Interviewer: The target is a bacterial DUF882 domain-containing protein: MELFDAEKICRRNFLKICLFGGAAMALPVDALAKAVKKKTSREKILTLYNPNTGEYLKDIAFWKNGSYLTPEIKEINRFCRDFRNDEVTSIDKKLLDMLYDIHQKFPSKNSKIILVSAYRSPETNTFLRKTGHRVAKRSYHMEGKAFDVRIEGVSLANLRKVALRYGRGGVGYYPRSGFVHIDTGPVRSW

The starting binder is this nanobody, numbered sequentially along the chain: QVKLQQSGGGLVQPGGSLRLSCAASESSSNLVVMGWYRQAPGNQRELVATIYSLGSTKYADSVKGRFTISRDNAKNTVYLQMNNLEPGDTAVYYCNLLRMLSPGLYKRYWGQGTQVTVSS

Backbone model:
């Protein structure tokens, strides 16, 4: 494969059109470069902030051109760990896709996603239940299949509406606590 | 404001023991965990041991069987007993306390740090 640059559109440096005759010289290099870039730049990118750790993942690409990126997934798994005891689990890749797809419905491309809760270990879940907190006995948070989130610049009501319309899992509305719950379980809402 | 006061560090030979203490300035009704992190030069801070307010414990694999975390509720103090110390245990040890301020909102407090040095 050869890449073409602006100086060698019919030469060896680029896979782009090995142009033939005068018609090949008429193709603008800028338009061709944009077309190649658009074709090769299908990525799923998230910008995440965890208010409970102060940790920040800016522009992490976890999927590219049909494939999940293992190093970036591993980094997200650590980011989503139970911050109370540092236990790590594998986050459901479908949950990452869901979060990305929901985020893309909003116009703010640089807004960060505030990840209020992610993995909750069995130890933490037991503690929360025993101390009177409202958590389920079997939570999708314990399986790495749920996020409690908000999006900067997006109202919780609008986030809920878009998550409900996405329609591929559970959606919980917690306006007093300041987040929307999403999970990859059965379609349901509360 | 909760303040954490640490004591008990120092220099010890391999195979030796130390006990770290961390006293909280006040009790916390919303206490989730207390525990210890450590940081060696050039490394990220890592969990060593944690104890939930109800008593269950968690240890890093590298210290299991050698370190024991315990808590004296009356004194609002957490202890780390470190036995059979190795040069790889050399680090600054940070006590920490985690409170739940409201559902889904937590605040972590850190002690000042205590140097532990294990060298022959």
């Amino acid at each position: 494969m050869e890449l073409f640059d602006a100086e060698k559109i019919c030469r060896r440096n680029f896979l782009k059109i090995c142009l033939f005759g005068g018609a090949a010289m008429a193709l603008p290099v800028d338009a061709l470069a944009k077309a190649v870039k658009k074709k090769t730049s299908r990525e799923k990118i998230l910008t995440l902030y965890n208010p409970n750790t102060g940790e920040y993942l800016k522009d992490i690409a976890f999927w590219k051109n049909g494939s999940y990126l293992t190093p970036e997934i591993k980094e997200i798994n650590r980011f989503c760990r139970d911050f109370r005891n540092d236990e790590v689990t594998s986050i459901d890749k479908k949950l990452l896709d869901m979060l990305y797809d929901i985020h893309q419905k909003f116009p703010s491309k640089n807004s960060k996603i505030i990840l209020v809760s992610a993995y909750r270990s069995p130890e933490t879940n037991t503690f929360l239940r025993k101390t009177g907190h409202r958590v389920a006995k079997r939570s999708y948070h314990m399986e790495g299949k749920a996020f409690d989130v908000r999006i900067e610049g997006v109202s919780l009501a609008n986030l809920r509406k878009v998550a409900l319309r996405y329609g591929r899992g559970g959606v919980g509305y917690y306006p007093r606590s300041g987040f929307v719950h999403i999970d990859t379980g059965p379609v349901r809402s509360w | 404001q909760v303040k954490l006061q640490q004591s008990g560090g120092g220099l010890v030979q391999p195979g030796g023991s130390l006990r770290l203490s961390c006293a909280a300035s006040e009790s916390s009704s919303n206490l989730v965990v207390m525990g210890w992190y450590r940081q060696a030069p050039g490394n990220q801070r890592e969990l060593v041991a944690t104890i939930y307010s109800l008593g269950s414990t968690k240890y890093a694999d590298s210290v299991k069987g050698r370190f024991t975390i315990s808590r004296d509720n009356a004194k609002n103090t957490v202890y780390l007993q470190m036995n059979n110390l190795e040069p790889g245990d050399t680090a600054v040890y940070y006590c920490n306390l985690l409170r739940m301020l409201s559902p889904g909102l937590y605040k972590r407090y850190w002690g000042q740090g205590t140097q532990v040095t294990v060298s022959s």

Designer: All structures and effects on binding here are computed predictions rather than measurements.

Interviewer: What does V33W+T50Y do in the first trial?

Designer: Binder V33 in CDR1 only grazes target R84, while T50 in CDR2 rests against target N85. The pair is far inferior to the start by the score. W33 hydrogen-bonds to the target's R84 backbone and Y50 to its N85 and E87, but binder L47 and L98 lose contact with target D86 and F83, respectively. The larger rings may disturb the surrounding fit.

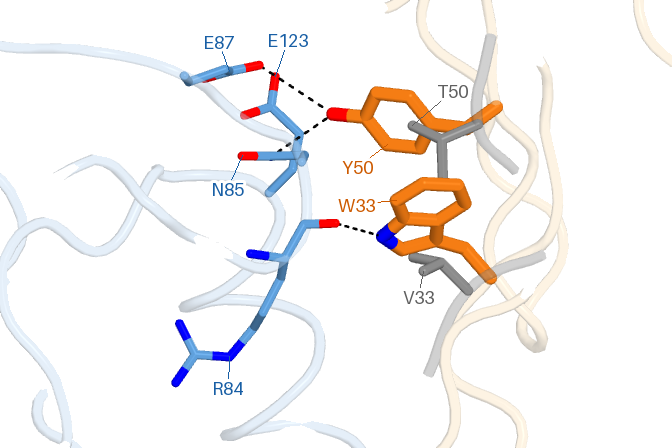
V33W+T50Y near target R84, N85 and E87, with old side chains gray, new ones orange and target residues blue. In every panel, a dashed line is a polar contact in that particular model; a bond that most other predictions lack is treated as absent in the text.

Interviewer: And L54H+L98D+P103H?

Designer: In CDR2, L54 lies against the target's helical F127, K130 and T131. In CDR3, L98 touches target F83 and R84, and P103 brushes target S177. The combination is predicted to destabilize the complex greatly. The binder sits differently, with D98 hydrogen-bonding to target Y56 and neither histidine finding a steady partner. Losing both greasy leucines may undo the original placement.

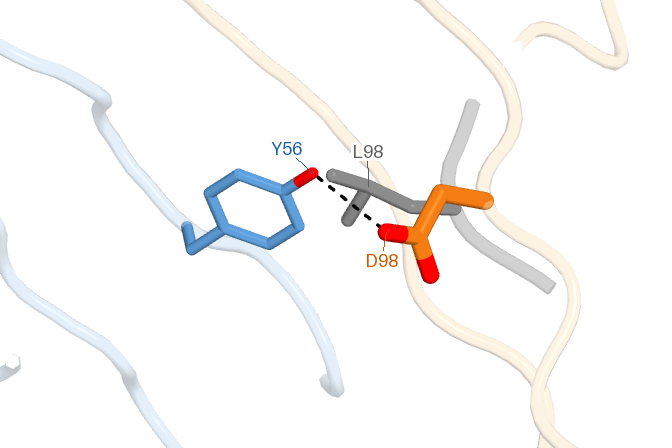
L98D near target Y56, with the old binder overlaid on the new pose.

Interviewer: What about L54D alone?

Designer: This puts a negative charge where the leucine meets target F127, K130 and T131. It is inferior by the score. D54 retains only F127 and makes no salt bridge, while binder Y37 lets go of target D86. Hydrophobic contact seems to be surrendered without compensation.

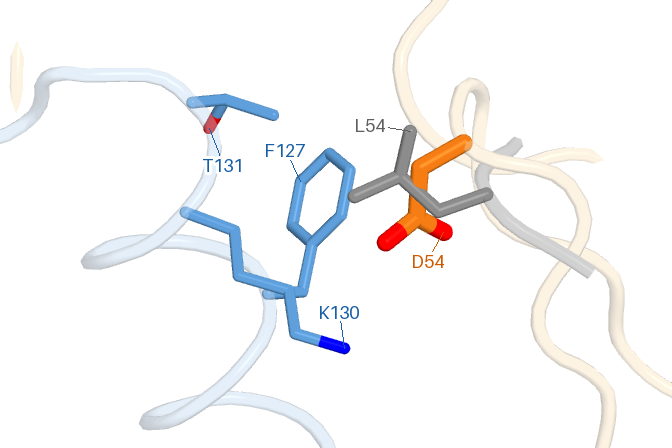
L54D beside target F127, K130 and T131.

Interviewer: How does V32I+S53V+L98F fare?

Designer: Binder V32 touches target R84 and F127, S53 skims F127, and L98 meets F83 and R84. By the score, the variant is much inferior. I32 and V53 contact F127, and F98 adds target T53. However, binder Y106 loses its hydrogen bond to target R84, and binder R108 approaches the similarly charged target R81. The extra bulk may push neighbors into poorer positions.

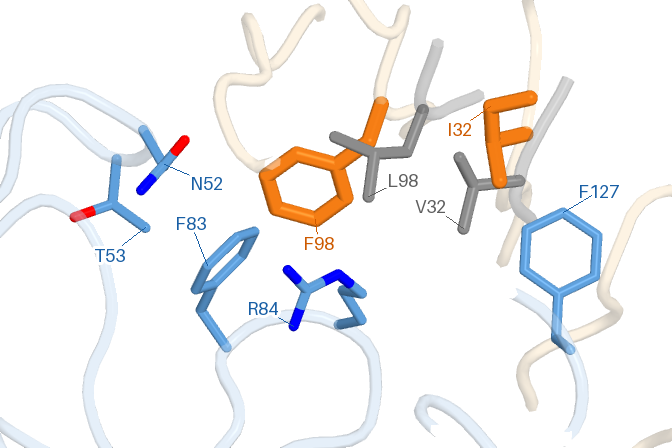
V32I+L98F with target T53, F83, R84 and F127.

Interviewer: What happens with V32A+S53D+Y106R?

Designer: Besides V32 and S53 near target F127, this changes Y106 in CDR3. That tyrosine sits against target N52, F83 and R84, hydrogen-bonding to R84 and, through its backbone, to N52. The variant is far inferior by the score, and the binder cannot be placed reliably. An arginine near target R84 could be repelled, but that is conjecture.

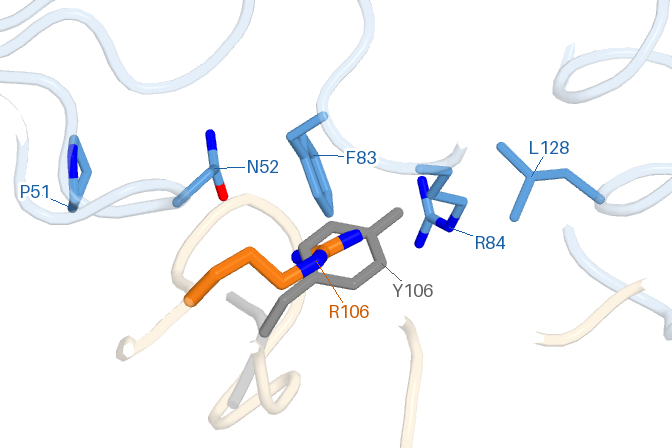
Y106R with target N52, F83 and R84.

Interviewer: And L54D+Y106F?

Designer: The leucine against the target helix becomes aspartate, and the tyrosine loses the hydroxyl available to target R84. Together they are predicted to destabilize the complex strongly. D54 forms a salt bridge with target K130, and F106 stays against F83 and R84 without the R84 hydrogen bond. The new charge pair apparently cannot cover the combined losses.

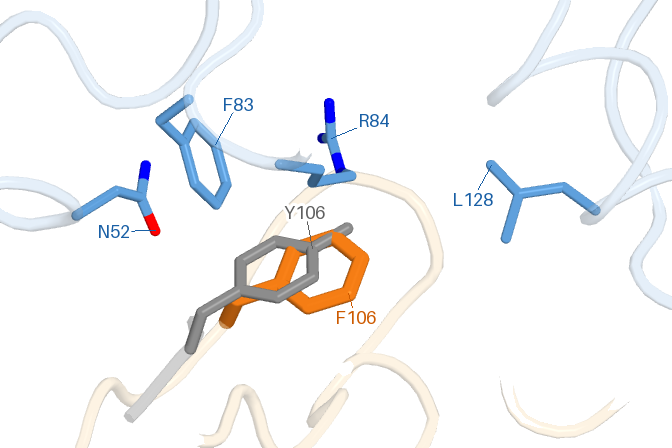
Y106F alongside target N52, F83, R84 and L128.

Interviewer: What does Y52F do?

Designer: Binder Y52 in CDR2 hydrogen-bonds to target N85 and T124 and leans on E123, T124 and F127. The replacement is predicted to destabilize the complex. F52 still touches N85, E123 and T124, but the hydrogen bonds and the F127 contact disappear. The hydroxyl probably holds the ring between the target's loop and helix.

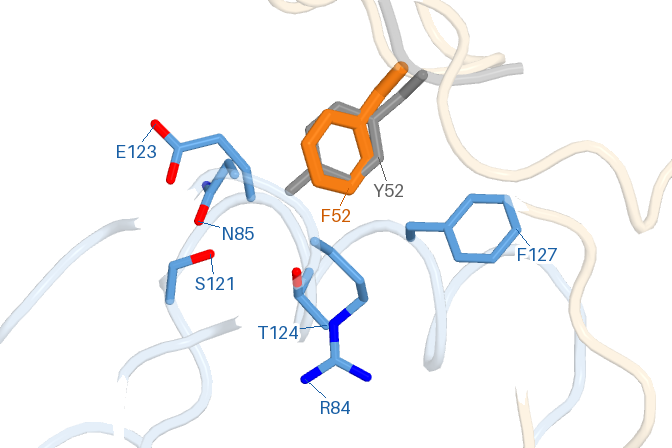
Y52F among target N85, E123, T124 and F127.

Interviewer: How about V32F+Y106F?

Designer: Both original residues touch target R84, with V32 also reaching F127 and Y106 reaching N52 and F83. The score puts this pair as far inferior. F32 extends to target E123 and T124, the binder shifts, and F106 lacks the backbone bond to N52. A large ring at 32 may lever CDR3 out of place.

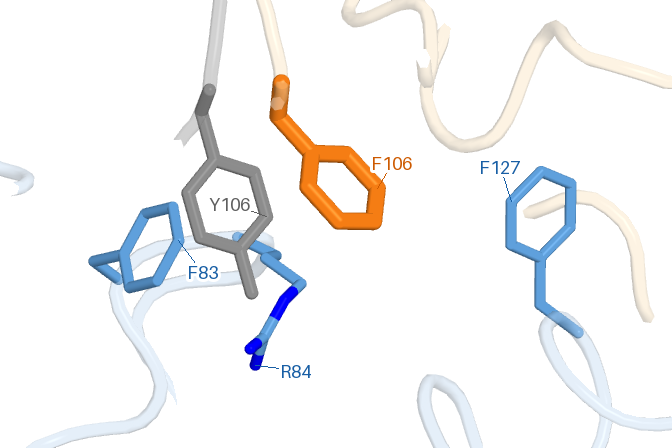
Y106F near target F83, R84 and F127, with the old binder overlaid on the new pose.

Interviewer: And L31K+Y106F?

Designer: L31 in CDR1 hardly reaches target F127, while Y106 has its contacts with target N52, F83 and R84. This pair is superior by the score and becomes the best design so far. K31 touches target T131, and F106 keeps the N52 backbone bond while adding target F127 and L128. Binder T50 gains a hydrogen bond to the target's R84 backbone, although binder Y37 releases target D86. Without its hydroxyl, the ring may settle into a more hydrophobic spot. Since Y106F also appears in inferior variants, its companion seems to matter.

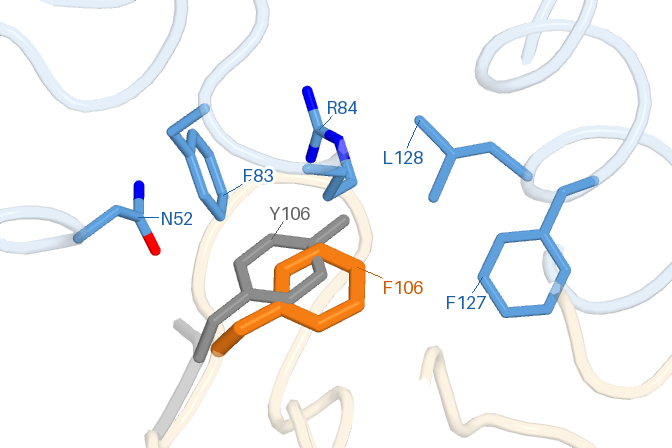
Y106F with target N52, F83, R84, F127 and L128.

Interviewer: Building on that, what does Y52W+L98I+M100W give?

Designer: Y52 bonds to target N85 and T124, L98 touches F83 and R84, and M100 in CDR3 now meets target F127 and T131. A large destabilization of the complex is predicted. I98 keeps the leucine's partners, but W52 lacks the tyrosine's hydrogen bonds and W100 touches target H133 instead of the helix. Either tryptophan may be too bulky.

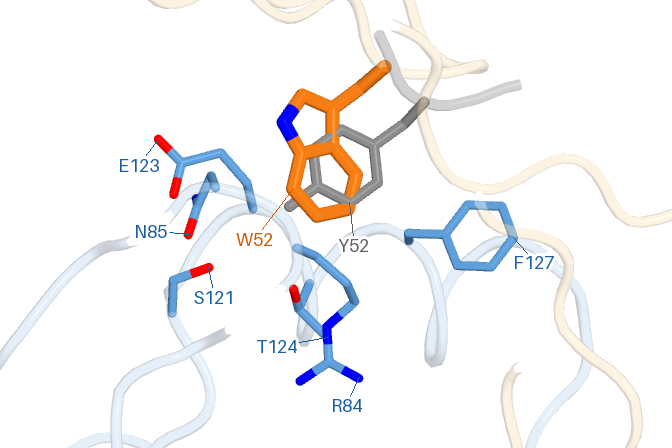
Y52W amid target R84, N85, E123, T124 and F127.

Interviewer: What about L98D by itself?

Designer: The leucine sits against target F83 and R84. Its replacement is much inferior by the score. D98 scarcely reaches either and forms no salt bridge with the arginine. This spot probably needs nonpolar surface to cover F83 and the arginine's hydrocarbon stem.

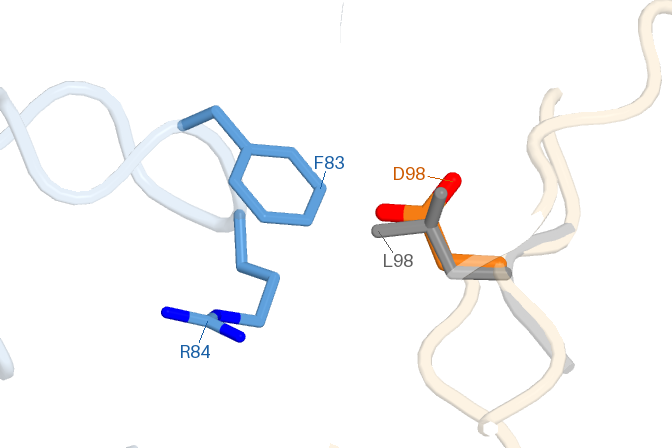
L98D next to target F83 and R84.

Interviewer: And K31P+L105V?

Designer: K31 touches target T131, and L105 in CDR3 only brushes target N52. The pair is predicted to destabilize the complex substantially. Neither new residue makes much contact, and the hydrogen bonds from binder T50 to target R84 and from binder G104 to target N52 vanish. Proline and branched valine both restrict the backbone, which may distort these loops.

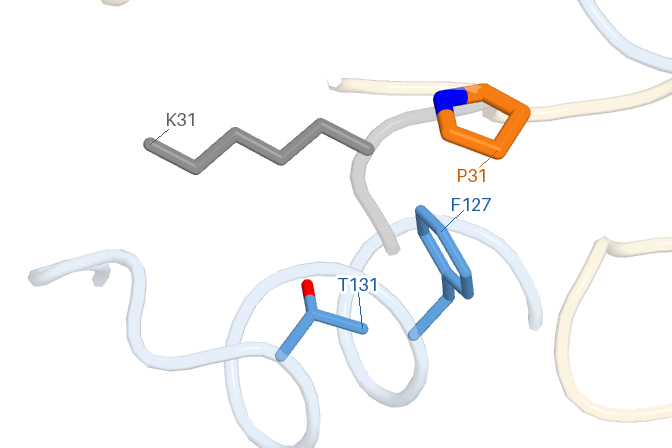
K31P near target F127 and T131.

Interviewer: What comes of K31L+G104D+F106Y?

Designer: This restores the starting residues at 31 and 106, which currently touch the target helix, and changes the glycine whose backbone bonds to target N52. It is inferior by the score. L31 has no lasting contact, and Y106 regains the R84 hydrogen bond but leaves F127 and L128. D104 keeps the N52 bond and touches target F179, yet sits near the negative target D148. Both the reversions and charge repulsion could contribute.

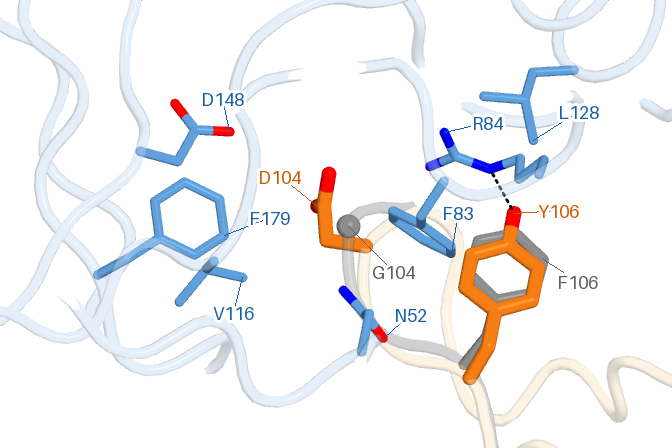
G104D+F106Y with target N52, F83, R84, D148 and F179.

Interviewer: How does Y52T fare?

Designer: The tyrosine spans target N85, E123, T124 and F127. With threonine, the design is far inferior by the score. T52 reaches only F127, and binder T50 loses its bond to target R84. Considering Y52F too, the position seems to need both the ring's reach and the hydroxyl at its tip.

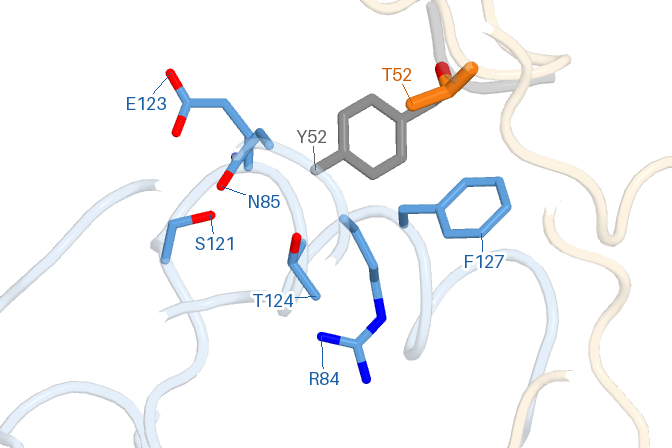
Y52T with target N85, E123, T124 and F127.

Interviewer: And M100L?

Designer: The methionine lies against target F127 and T131. Leucine is predicted to stabilize the complex, so this becomes the best design so far. L100 keeps F127 and trades T131 for target L128. A compact, less flexible hydrophobic side chain probably fits this greasy helix face better.

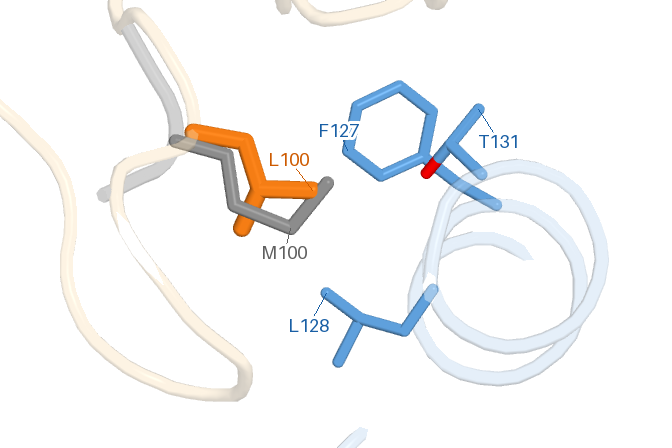
M100L beside target F127, L128 and T131.

Interviewer: What does V33I+G104L+L105M do from there?

Designer: V33 now touches target F127, G104 has its backbone bond to N52, and L105 meets target P51. The variant is about level by the score and is not kept. I33 adds target R84, L104 reaches target V116, D148 and F179, and M105 adds N52. The contacts do not explain why this broader interface brings no gain.

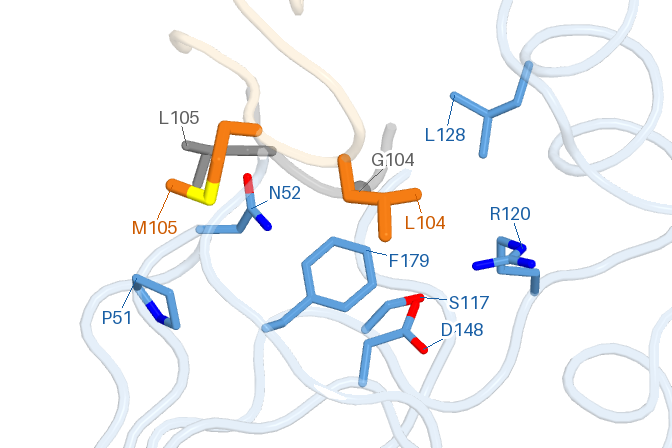
G104L+L105M near target P51, N52, D148 and F179.

Interviewer: And V33I+L54D+L105M?

Designer: V33 and L105 again start against target F127 and P51, while L54 now touches only target K130. This combination is superior by the score and becomes the best design so far. I33 adds target R84, D54 forms a salt bridge with K130, and M105 spans target P51, N52 and V116. Aspartate may cost less than in earlier trials because the leucine has less contact to lose, though no replacement can be credited alone.

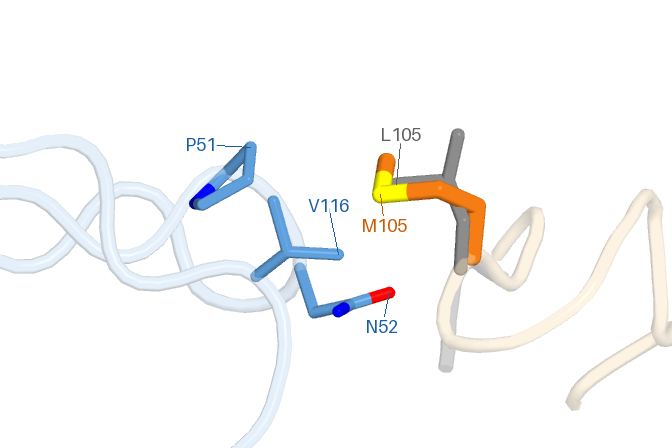
L105M against target P51, N52 and V116.

Interviewer: What about T50N+S53L+F106I?

Designer: T50 bonds to the target's R84 backbone and touches N85, while S53 meets target F127. F106 bonds through its backbone to N52 and contacts F83, R84 and F127. The score marks the variant as far inferior, and no dependable placement emerges. Losing the central aromatic ring is a plausible cause, but the other replacements could matter as much.

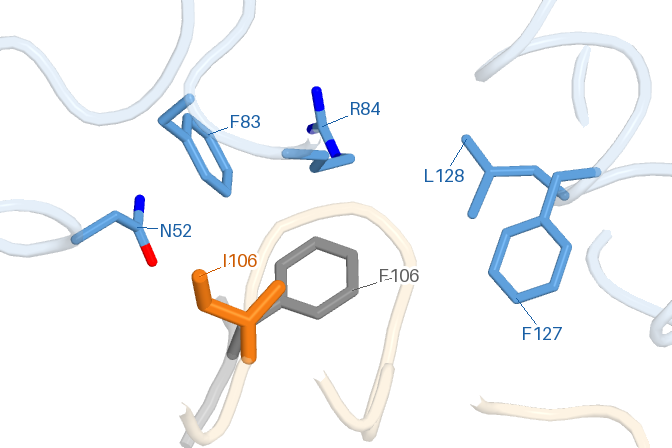
F106I with target N52, F83, R84 and F127.

Interviewer: Which design is best overall?

Designer: The one carrying L31K+V33I+L54D+M100L+L105M+Y106F. It is far superior to the start by the score, with a confidently predicted interface: QVKLQQSGGGLVQPGGSLRLSCAASESSSNKVIMGWYRQAPGNQRELVATIYSDGSTKYADSVKGRFTISRDNAKNTVYLQMNNLEPGDTAVYYCNLLRLLSPGMFKRYWGQGTQVTVSS

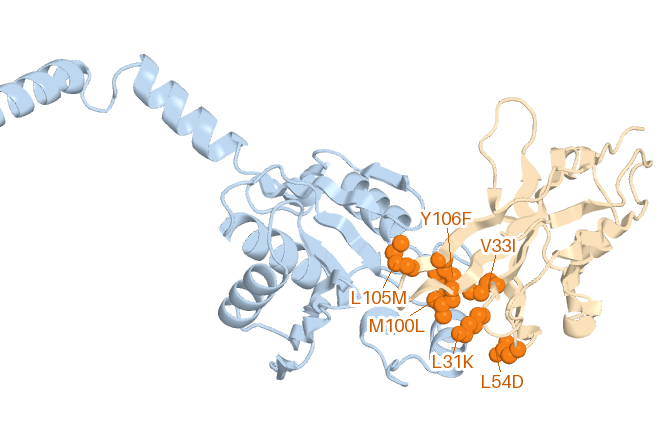
The whole final complex, with the target pale blue, the binder pale orange and side chains that differ from the start as orange spheres.

Interviewer: So what does this target want from a binder?

Designer: The predictions favor hydrophobic cover over target F83, R84, F127 and L128. Single replacements support leucine over aspartate at binder 98 and over methionine at 100. They also support tyrosine at 52, hydrogen-bonding to target N85 and T124. In combination, the predictions favor phenylalanine at 106 with lysine at 31, along with isoleucine at 33 and methionine at 105.

Around that core, the best design keeps hydrogen bonds from the binder backbone at 104 and 106 to target N52, and from binder T50 to target R84. Binder K58 pairs with target E87 and E123, and binder D54 with target K130, although that aspartate is favored only in the right company.

The predictions argue against a negative charge at 98 or removing the hydroxyl or ring at 52. Less certainly, since these come in combinations, they discourage large aromatics at 32, 33, 50 and 100, proline at 31, an acid at 104 and a nonaromatic residue at 106.